# Mutating a nanobody against a DUF4326 domain-containing protein

The target was a DUF4326 domain-containing protein from Pseudonocardiaceae.

Target sequence: MIGWSQDELARLELLSAGEPVSVSMRAGVHPRLISWAKSNGLFVRIDRGTKWGNPFVLGRDGDRDTVIERYQHRLACEDSLLAALGELAGKALGCWCAPRRCHGDVLAGILHAGL

Starting nanobody, numbered sequentially along the chain: QVQLQESGGGSVQAGGSLTLSCAASGYTPNIILEGWFRQAPGKENEGVAAIFLPNGGTTYADSVKGRFTISRDNAKDTVYLRMNSLKPEDTAIYYCASFTYSRRTGRANIYWGQGTQVTVSS

Co-folded model of the target and the binder:
């Protein structure tokens, strides 16, 4: 794993254990991890271009805690999203905000809590 | 397979209180989220409140915040909705739902109760 960051290696360990984890699509943050995940069919986007996106905008719709809480409520009350959560099992969840806390942590946390 | 049994519905005057219960049975260890939904005649199903089993976190629809409280007795696999300061617009069939997810298989499912009627008269 020449050239991989320690953060990328820690996230790879989770993915290799079958745990979903958020990964940043911002340039330079997780480039090797994302390339690896794509090559293994383990990459799924969760940004606003997908049904998984957080429609609540940081700043406009509240601070970070507020927009994440609103996302959590949306997810808990949208049975079609809940029924689809299996699509994210074991996947690298592409977002624009990691390693900062975001809606990706809500999704991963629910999936991690499964037995 | 999870089976859900709601109870506690009924008729009450505006300003009154009711507590709904939903007992889960079957293969309950995979339940990670439970919640209450409601449907009034001619209206879409609305999510009312939910509780995340791993951390006990709760969430509420804006229309019920401060009036309704969700809680769970994990030993009994039973979720509760305490409804205070009830209004006529709270009149609906209330359904509990359990969301299951298996990390081993990656399978997610939603199980629904049969519903319990809540009627709030002015």
């Amino acid at each position: 794993m020449i050239g991989w960051s320690q953060d990328e290696l820690a996230r790879l360990e989770l993915l290799s254990a079958g745990e979903p984890v958020s990964v940043s699509m911002r340039a330079g943050v997780h480039p090797r991890l994302i390339s690896w995940a794509k090559s293994n069919g383990l990459f799924v986007r969760i940004d606003r271009g997908t049904k998984w996106g957080n429609p609540f905008v940081l700043g406009r719709d509240g601070d970070r805690d507020t927009v994440i809480e609103r996302y959590q409520h949306r997810l808990a009350c949208e049975d079609s999203l809940l029924a689809a959560l299996g699509e994210l099992a074991g996947k690298a969840l592409g977002c624009w905000c990691a390693p900062r806390r975001c809606h990706g942590d809500v999704l991963a946390g629910i999936l991690h809590a499964g037995l | 397979q999870v089976q859900l049994q709601e109870s506690g519905g009924g008729s009450v005057q505006a300003g009154g209180s009711l507590t709904l219960s939903c007992a889960a049975s079957g293969y309950t260890p995979n339940i990670i989220l439970e919640g209450w939904f409601r449907q009034a005649p001619g209206k879409e199903n609305e999510g009312v409140a939910a509780i995340f089993l791993p951390n006990g976190g709760t969430t509420y629809a804006d229309s019920v915040k401060g009036r309704f409280t969700i809680s769970r007795d994990n030993a009994k696999d039973t979720v509760y909705l305490r409804m205070n300061s009830l209004k006529p617009e709270d009149t609906a069939i209330y359904y509990c739902a359990s969301f299951t997810y298996s990390r081993r298989t990656g399978r997610a499912n939603i199980y629904w109760g049969q519903g319990t009627q809540v009627t709030v008269s002015s």

All structures and binding changes described here were predicted by computation, and none was observed in an experiment.

## CDR3 and CDR1 at the target's C-terminal end and Leu82

The first step, Arg103Thr, was predicted to be detrimental to binding. In the starting design, Arg103 of the binder's CDR3 formed a salt bridge with target Glu19 and lay against target Leu111, His112, Gly114 and Leu115. It also hydrogen-bonded to the backbone of His112, while its own backbone paired with that of Leu115.

The threonine variant could not be placed reliably on the target. A short, neutral side chain presumably could neither reach Glu19 nor cover the end of the target chain. The starting design remained the reference, meaning the best design so far and the one on which the next mutation was made.

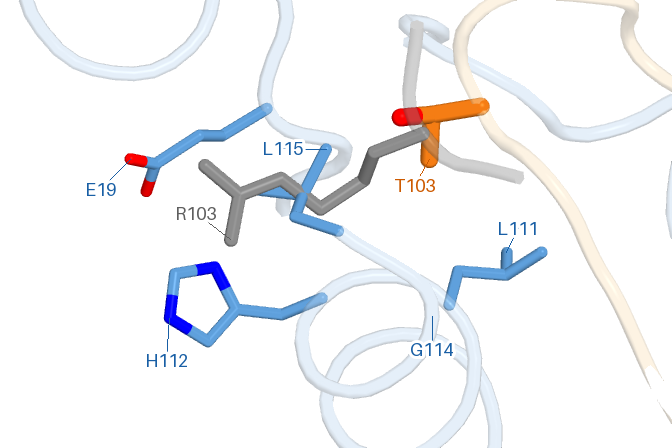
Arg103Thr beside target Glu19, Leu111, His112, Gly114 and Leu115, with the old side chain in gray, the new one in orange and target residues in blue. Only one of the repeated predictions is pictured each time, with dashes for its possible hydrogen bonds; the discussion ignores those that don't recur across predictions.

Given Leu33Ile + Ala108Ser, the binder was expected to bind better, and this variant became the reference. In CDR1, Leu33 had rested on target Ala76 and Leu82, whereas isoleucine only grazed these and target Ile110. In CDR3, Ala108 had hardly reached target Leu82, Ala83 and Gly86, but serine hydrogen-bonded to the backbone of Leu82 and Ala83. Elsewhere, binder Thr59 settled against target Gln72, and binder Ser102 gained a hydrogen bond to the target's Leu115 backbone.

A small hydroxyl finding backbone partners was a plausible source of the gain, although this step alone could not separate the two mutations.

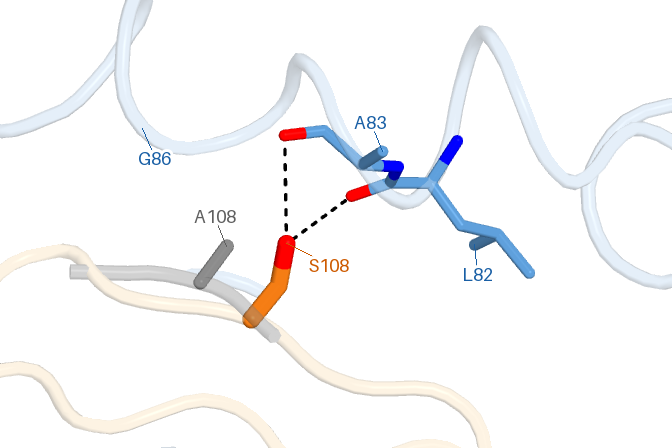
Ala108Ser with target Leu82, Ala83 and Gly86.

The binder with Tyr101Lys was predicted to bind far less avidly than the reference, so tyrosine stayed. Its ring had packed against target Leu111, and with lysine there was no dependable model of the complex. An aromatic ring offers leucine a broad nonpolar face, and a flexible, charged chain was probably a poor substitute.

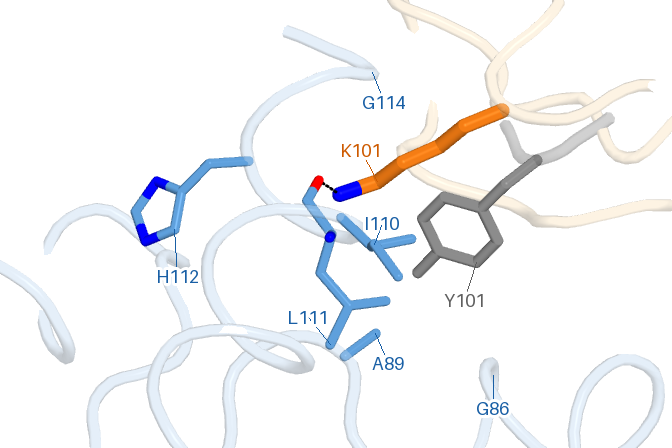
Tyr101Lys among target residues including Gly86, Ala89, Ile110 and Leu111.

## CDR2 near target Gln72, and the loops around target Leu115

Introducing Phe52Gln + Arg103Gln lowered predicted binding sharply, and neither mutation was kept. Phe52 in CDR2 had lain across target Gln72, Ala76 and Ile110, while binder Arg103 had linked target Glu19 to the C-terminal residues. The double mutant's position on the target was too uncertain to read contacts from. It gave up both an aromatic surface and a positive charge, and either loss, or both, could have been responsible.

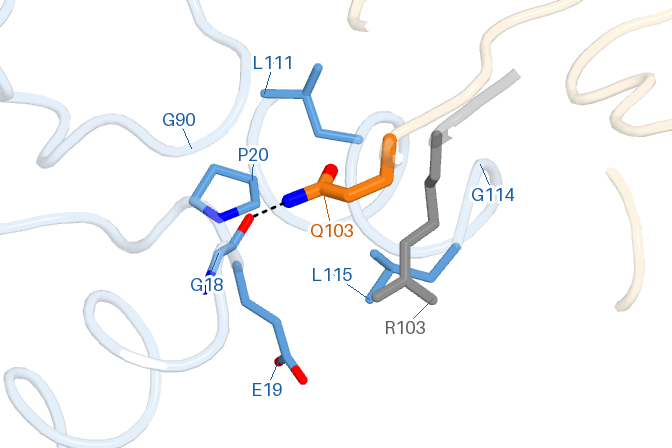
Arg103Gln with nearby target residues including Glu19, Leu111, Gly114 and Leu115.

Computed affinity after Pro29Ala + Gly57Ser stood about level with that of the reference, which was retained. Pro29 in CDR1 had brushed target Leu115, and alanine made no lasting contact. In CDR2, serine added a hydrogen bond to target Gln72 where Gly57 had had no regular partner, and binder Asn30 also came to rest on target Leu115. The new bond may have done little more than replace one to water, or small gains and losses may have cancelled.

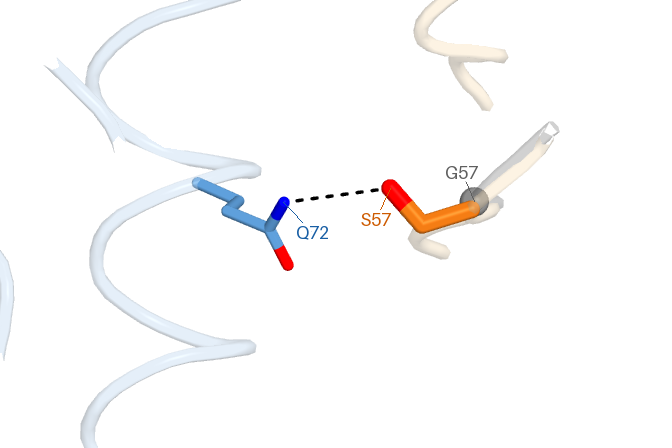
Gly57Ser next to target Gln72.

Relative to the reference, Arg103Lys strengthened the modelled association and was carried forward. Lysine preserved the salt bridge to target Glu19, the hydrogen bonds to the backbone of His112 and Leu115, and the packing on Gly114 and Leu115. It did not retain arginine's packing on target Leu111 and His112. The binder also lost the contacts of its Ile32 with target Ala113, its Ser102 with target Leu115, and its Ile110 with target Asp79.

These losses did not explain the improvement. Taken with the threonine and glutamine variants, however, the result suggested that position 103 needed a positive charge on a long side chain.

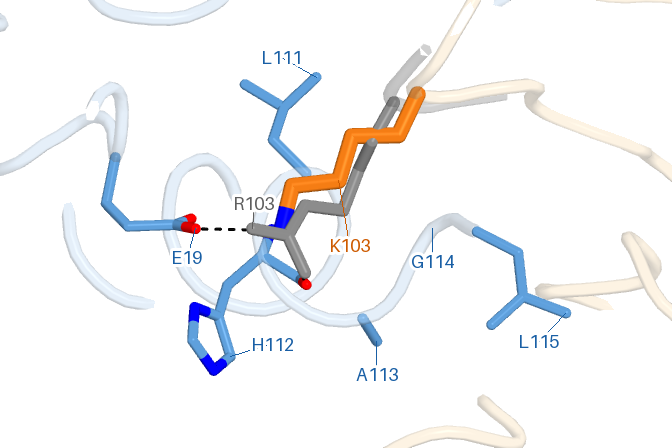
Arg103Lys with target Glu19 and the stretch from Leu111 to Leu115.

## Along the target from Glu69 to Asp79

For predicted binding, Thr58Tyr was strongly detrimental, and it was discarded. Threonine and tyrosine at this CDR2 position both made only glancing contact with target Glu69. Binder Thr59 lost its packing on Glu69, binder Tyr101 lost target Leu85, and binder Lys65 no longer sat near the like charge of target Arg70. Meanwhile, binder Ile32 regained target Ala113, and binder Ile110 packed on target Asp79 and Leu82.

This mixture did not account for so large a drop. The bulky ring may have disturbed CDR2 itself or the way the nanobody sat on the target.

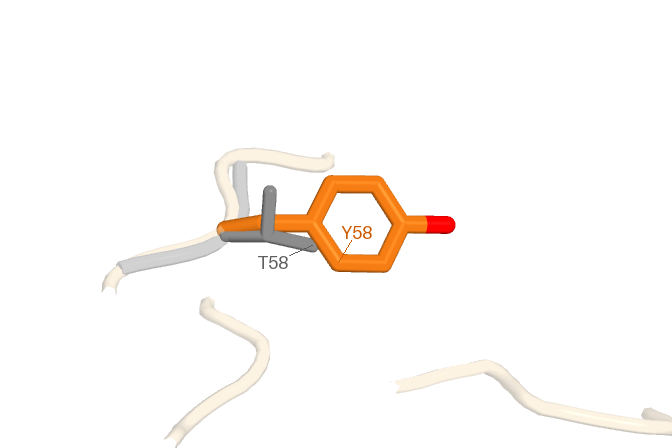
Thr58Tyr, with no target residue close enough to be drawn.

With Ile110Arg, the binder was expected to bind better, and the variant became the reference. The binder's Ile110, in CDR3, had only skimmed target Asp79. Arginine formed a salt bridge with that carboxylate and a hydrogen bond to the backbone of target Ala76. Giving the acidic residue a charged partner apparently outweighed two losses: the packing of binder Tyr101 on target Leu85, and the bond from binder Ser108 to the target's Ala83 backbone.

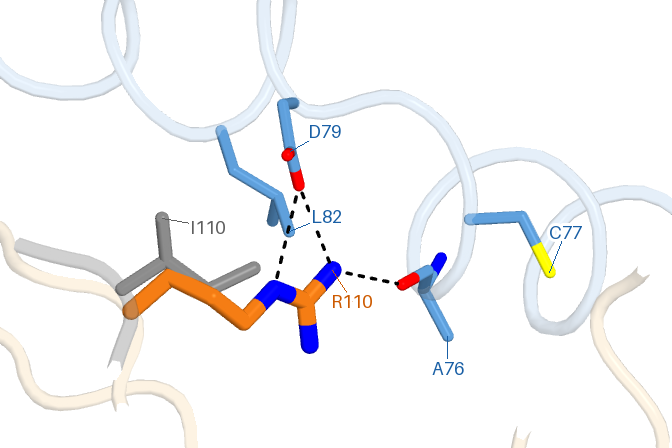
The binder's Ile110Arg with target Ala76, Cys77, Asp79 and Leu82.

## Around the target's C-terminal helix

The binder carrying Ile32Val was computed to bind more avidly than the reference and replaced it. Valine in CDR1 packed on target Ile110 and Ala113, just as isoleucine had. The differences lay nearby, where binder Asn30 hydrogen-bonded to the target's Leu115 backbone, binder Phe52 reached target Val106, and binder Pro54 met target Gly109. Trimming one carbon while keeping a branched, nonpolar side chain may have let CDR1 and CDR2 sit closer to this helix.

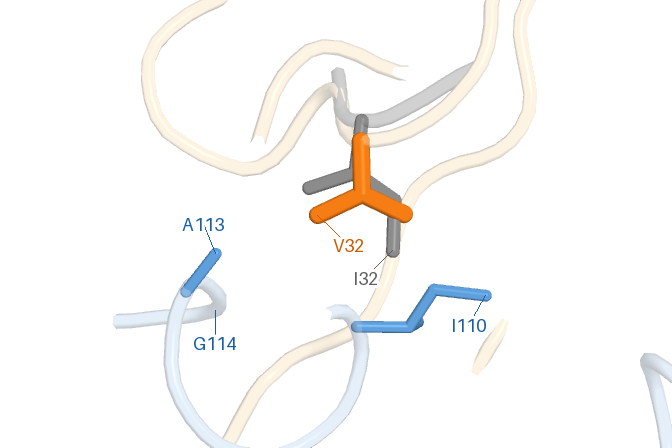
Ile32Val facing target Ile110, Ala113 and Gly114.

Introducing Asn30Arg left predicted binding essentially intact, and the reference did not change. Asparagine's hydrogen bond to the backbone of target Leu115 gave way to arginine packing against the same residue. At this CDR1 position, the two interactions seemed to be worth about the same.

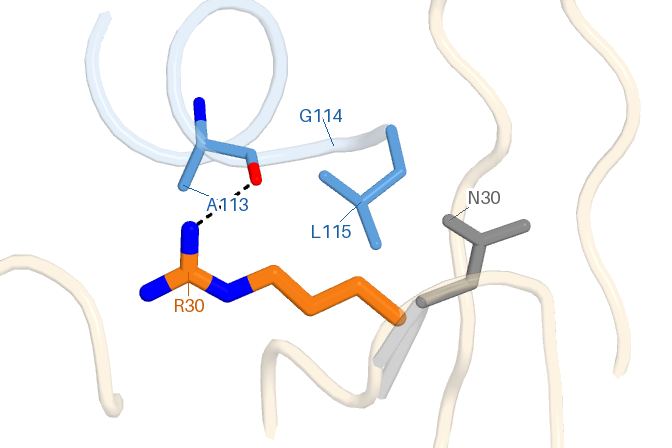
Asn30Arg near target Ala113, Gly114 and Leu115.

Modelled affinity after Phe52Asn + Phe99Tyr fell below that of the reference, so both mutations were dropped. Binder Phe52 had spanned two target helices, touching Gln72 and Ala76 on one and Val106 and Ile110 on the other. Asparagine kept only Gln72, to which it also hydrogen-bonded. In CDR3, Phe99 had contacted target Leu82 and Leu85, and tyrosine kept only Leu82. Binder Ile33 picked up target Ala76 and Ile110, and binder Pro54 also met target Ile110, while binder Val32 lost target Ala113.

As with the earlier glutamine, a polar amide at 52 probably could not replace the ring on this largely nonpolar patch. Both substitutions came with a second mutation, though, so neither proved the point.

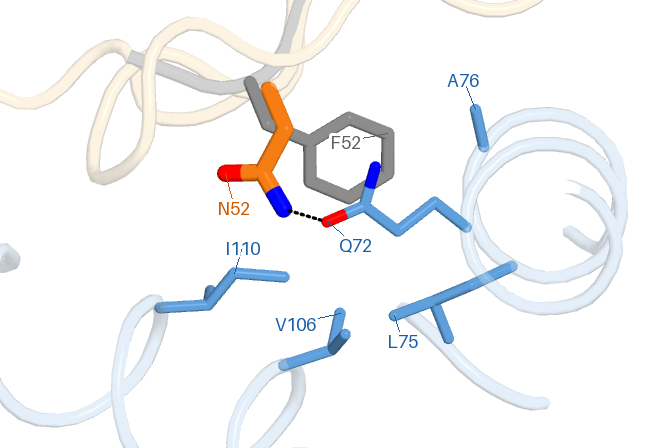
Phe52Asn with target Gln72, Leu75, Ala76, Val106 and Ile110.

Compared with the reference, Pro54Phe + Phe99Val strengthened the predicted association, and both were carried forward. Pro54 in CDR2 had touched target Gly109 and Ala113, whereas phenylalanine lay over Val106, Gly109 and Ile110. A glycine in a helix leaves a shallow hollow that can suit a flat ring. Binder Val99 held on to target Leu82 but gave up Leu85.

Binder Ile33 and Lys103 gained packing on target Ala76 and His112, respectively, and binder Ser108 recovered its bond to the target's Ala83 backbone. Hydrogen bonds from binder Asn30 and Ser102 to target Leu115, and from binder Asn55 to target Gln72, disappeared. The new aromatic packing was an attractive explanation, but neither mutation was tested alone.

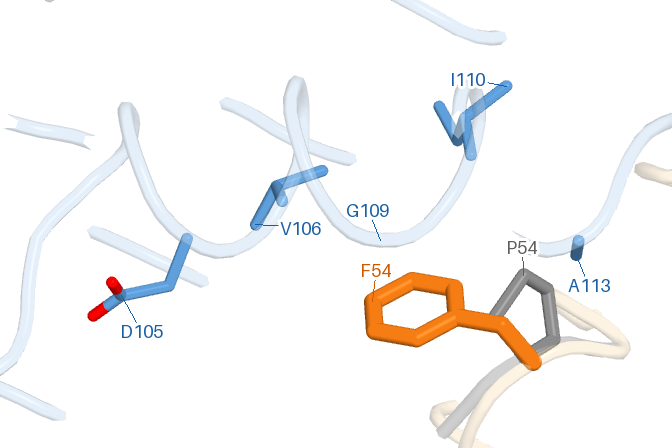
Pro54Phe with target Asp105, Val106, Gly109, Ile110 and Ala113.

## Residues facing target Glu69, Gln72, Ala76 and Asp79

As far as computed binding went, Asn55Ser was neutral, and it was not adopted. By this point Asn55 in CDR2 only grazed target Gln72, and serine did the same. Exchanging small polar residues at so loose a contact appeared to matter little.

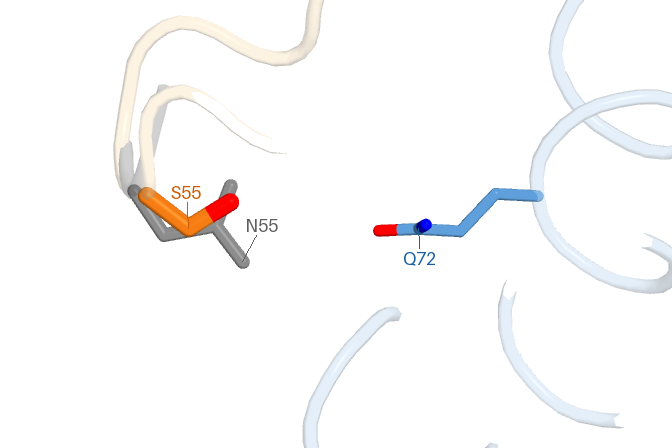
Asn55Ser beside target Gln72.

Given Arg110Lys, the binder was expected to bind much as before, and arginine stayed in the reference. Lysine maintained the salt bridge with target Asp79 but lacked the hydrogen bond to the target's Ala76 backbone. The packing of binder Ile33 on Ala76 and the bond from binder Ser108 to target Ala83 also lapsed. This pointed to the charge pair as the main advantage of either basic residue over the original isoleucine.

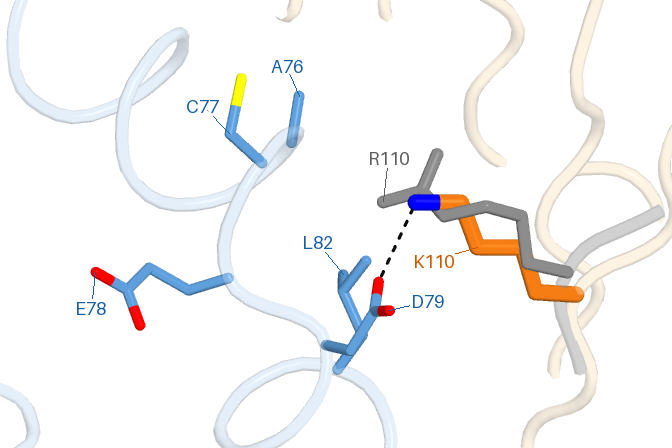
The binder's Arg110Lys with target Ala76, Cys77, Glu78, Asp79 and Leu82.

The binder with Thr58Val was predicted to bind about as avidly as the reference, which kept threonine. Both side chains made only marginal contact with target Glu69. Valine has nearly the shape of threonine without the hydroxyl, so the earlier penalty for tyrosine more likely reflected bulk or lost branching than the loss of threonine's polar group.

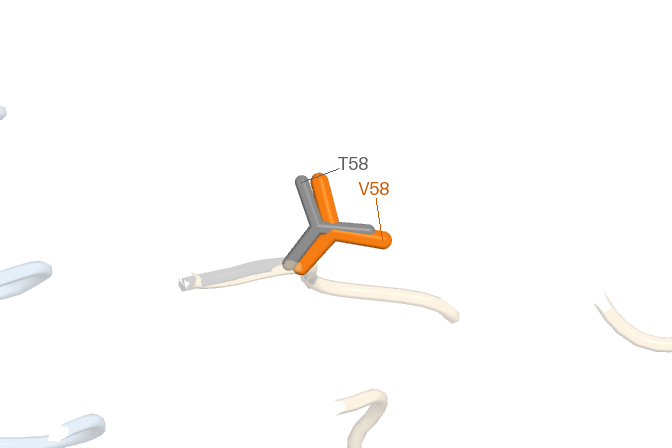
Thr58Val, drawn without target residues because none lay near enough.

Introducing Ile33Leu, a return to the starting residue, left modelled binding about the same, and isoleucine was retained. Either isomer rested on target Ala76, although with leucine the binder's Phe52 lost touch with target Val106. This indifference suggested that Ala108Ser had supplied the gain in the earlier paired step, with the caveat that the surrounding residues had since changed.

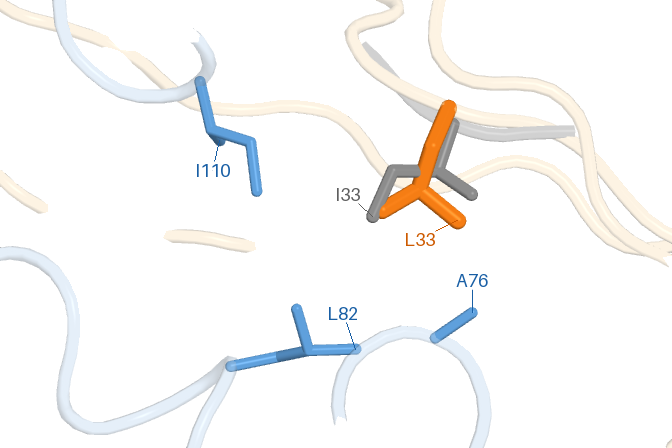
Ile33Leu with target Ala76, Leu82 and Ile110.

## CDR1 beside target Leu115

Predicted affinity after Asn30Ser stood roughly level with that of the reference, and the mutation was not kept. Asparagine and serine each only brushed target Leu115, while binder Tyr101 gained a backbone-to-backbone hydrogen bond with it. Together with the arginine variant, this implied that the side chain at 30 contributed little.

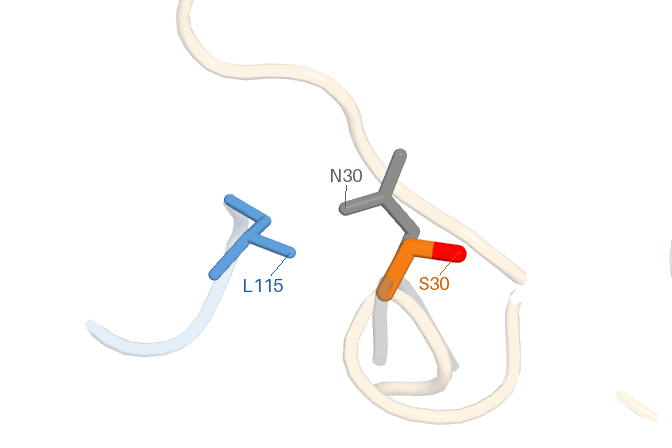
Asn30Ser next to target Leu115.

## The whole interface

The best design carried Ile32Val + Leu33Ile + Pro54Phe + Phe99Val + Arg103Lys + Ala108Ser + Ile110Arg. It was predicted to bind far better than the starting nanobody, and its interface was modelled with confidence.

Final sequence: QVQLQESGGGSVQAGGSLTLSCAASGYTPNIVIEGWFRQAPGKENEGVAAIFLFNGGTTYADSVKGRFTISRDNAKDTVYLRMNSLKPEDTAIYYCASVTYSKRTGRSNRYWGQGTQVTVSS

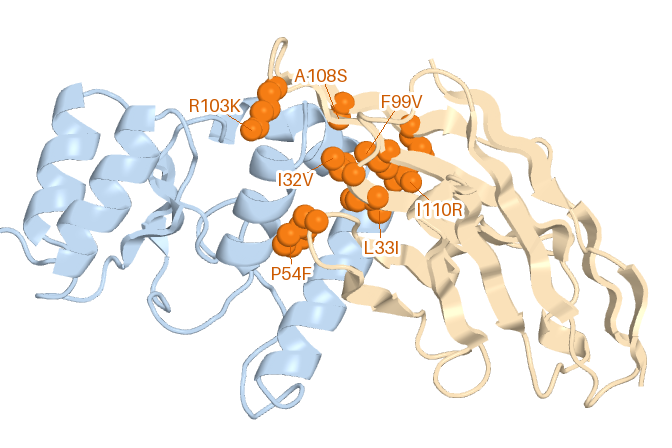
The final complex, with the target in pale blue, the binder in pale orange and the side chains that differ from the start as orange spheres.

The predictions favored a binder that laid nonpolar side chains across the target's helices. Aromatic rings suited binder positions 52 and 54, around target Val106 and Ile110, and position 101, against target Leu85 and Leu111, although the evidence at 52 and 54 came from paired mutations. Aliphatic residues filled in around them: valine at 32, either leucine or isoleucine at 33, and valine at 99 when accompanied by Phe54.

Around this packing, the predictions favored positive charges opposite the target's acids, with lysine at binder 103 for Glu19 and arginine or lysine at binder 110 for Asp79. Serine at 108 probably helped by bonding to the target backbone. Several unmutated binder residues completed the modelled interface, though their preferences went untested: Phe37 on target Cys77, Gly47 and Thr59 at His73, Tyr60 and Lys65 at Glu69, and Asp62 at Arg70.

Binder positions 29, 30, 55 and 57 tolerated the mutations tried without predicted benefit. The changes to avoid, on these predictions, were removing the charge at 103, replacing the ring at 101 with lysine, putting a residue as bulky as tyrosine at 58 and, probably, exchanging Phe52 for a polar amide.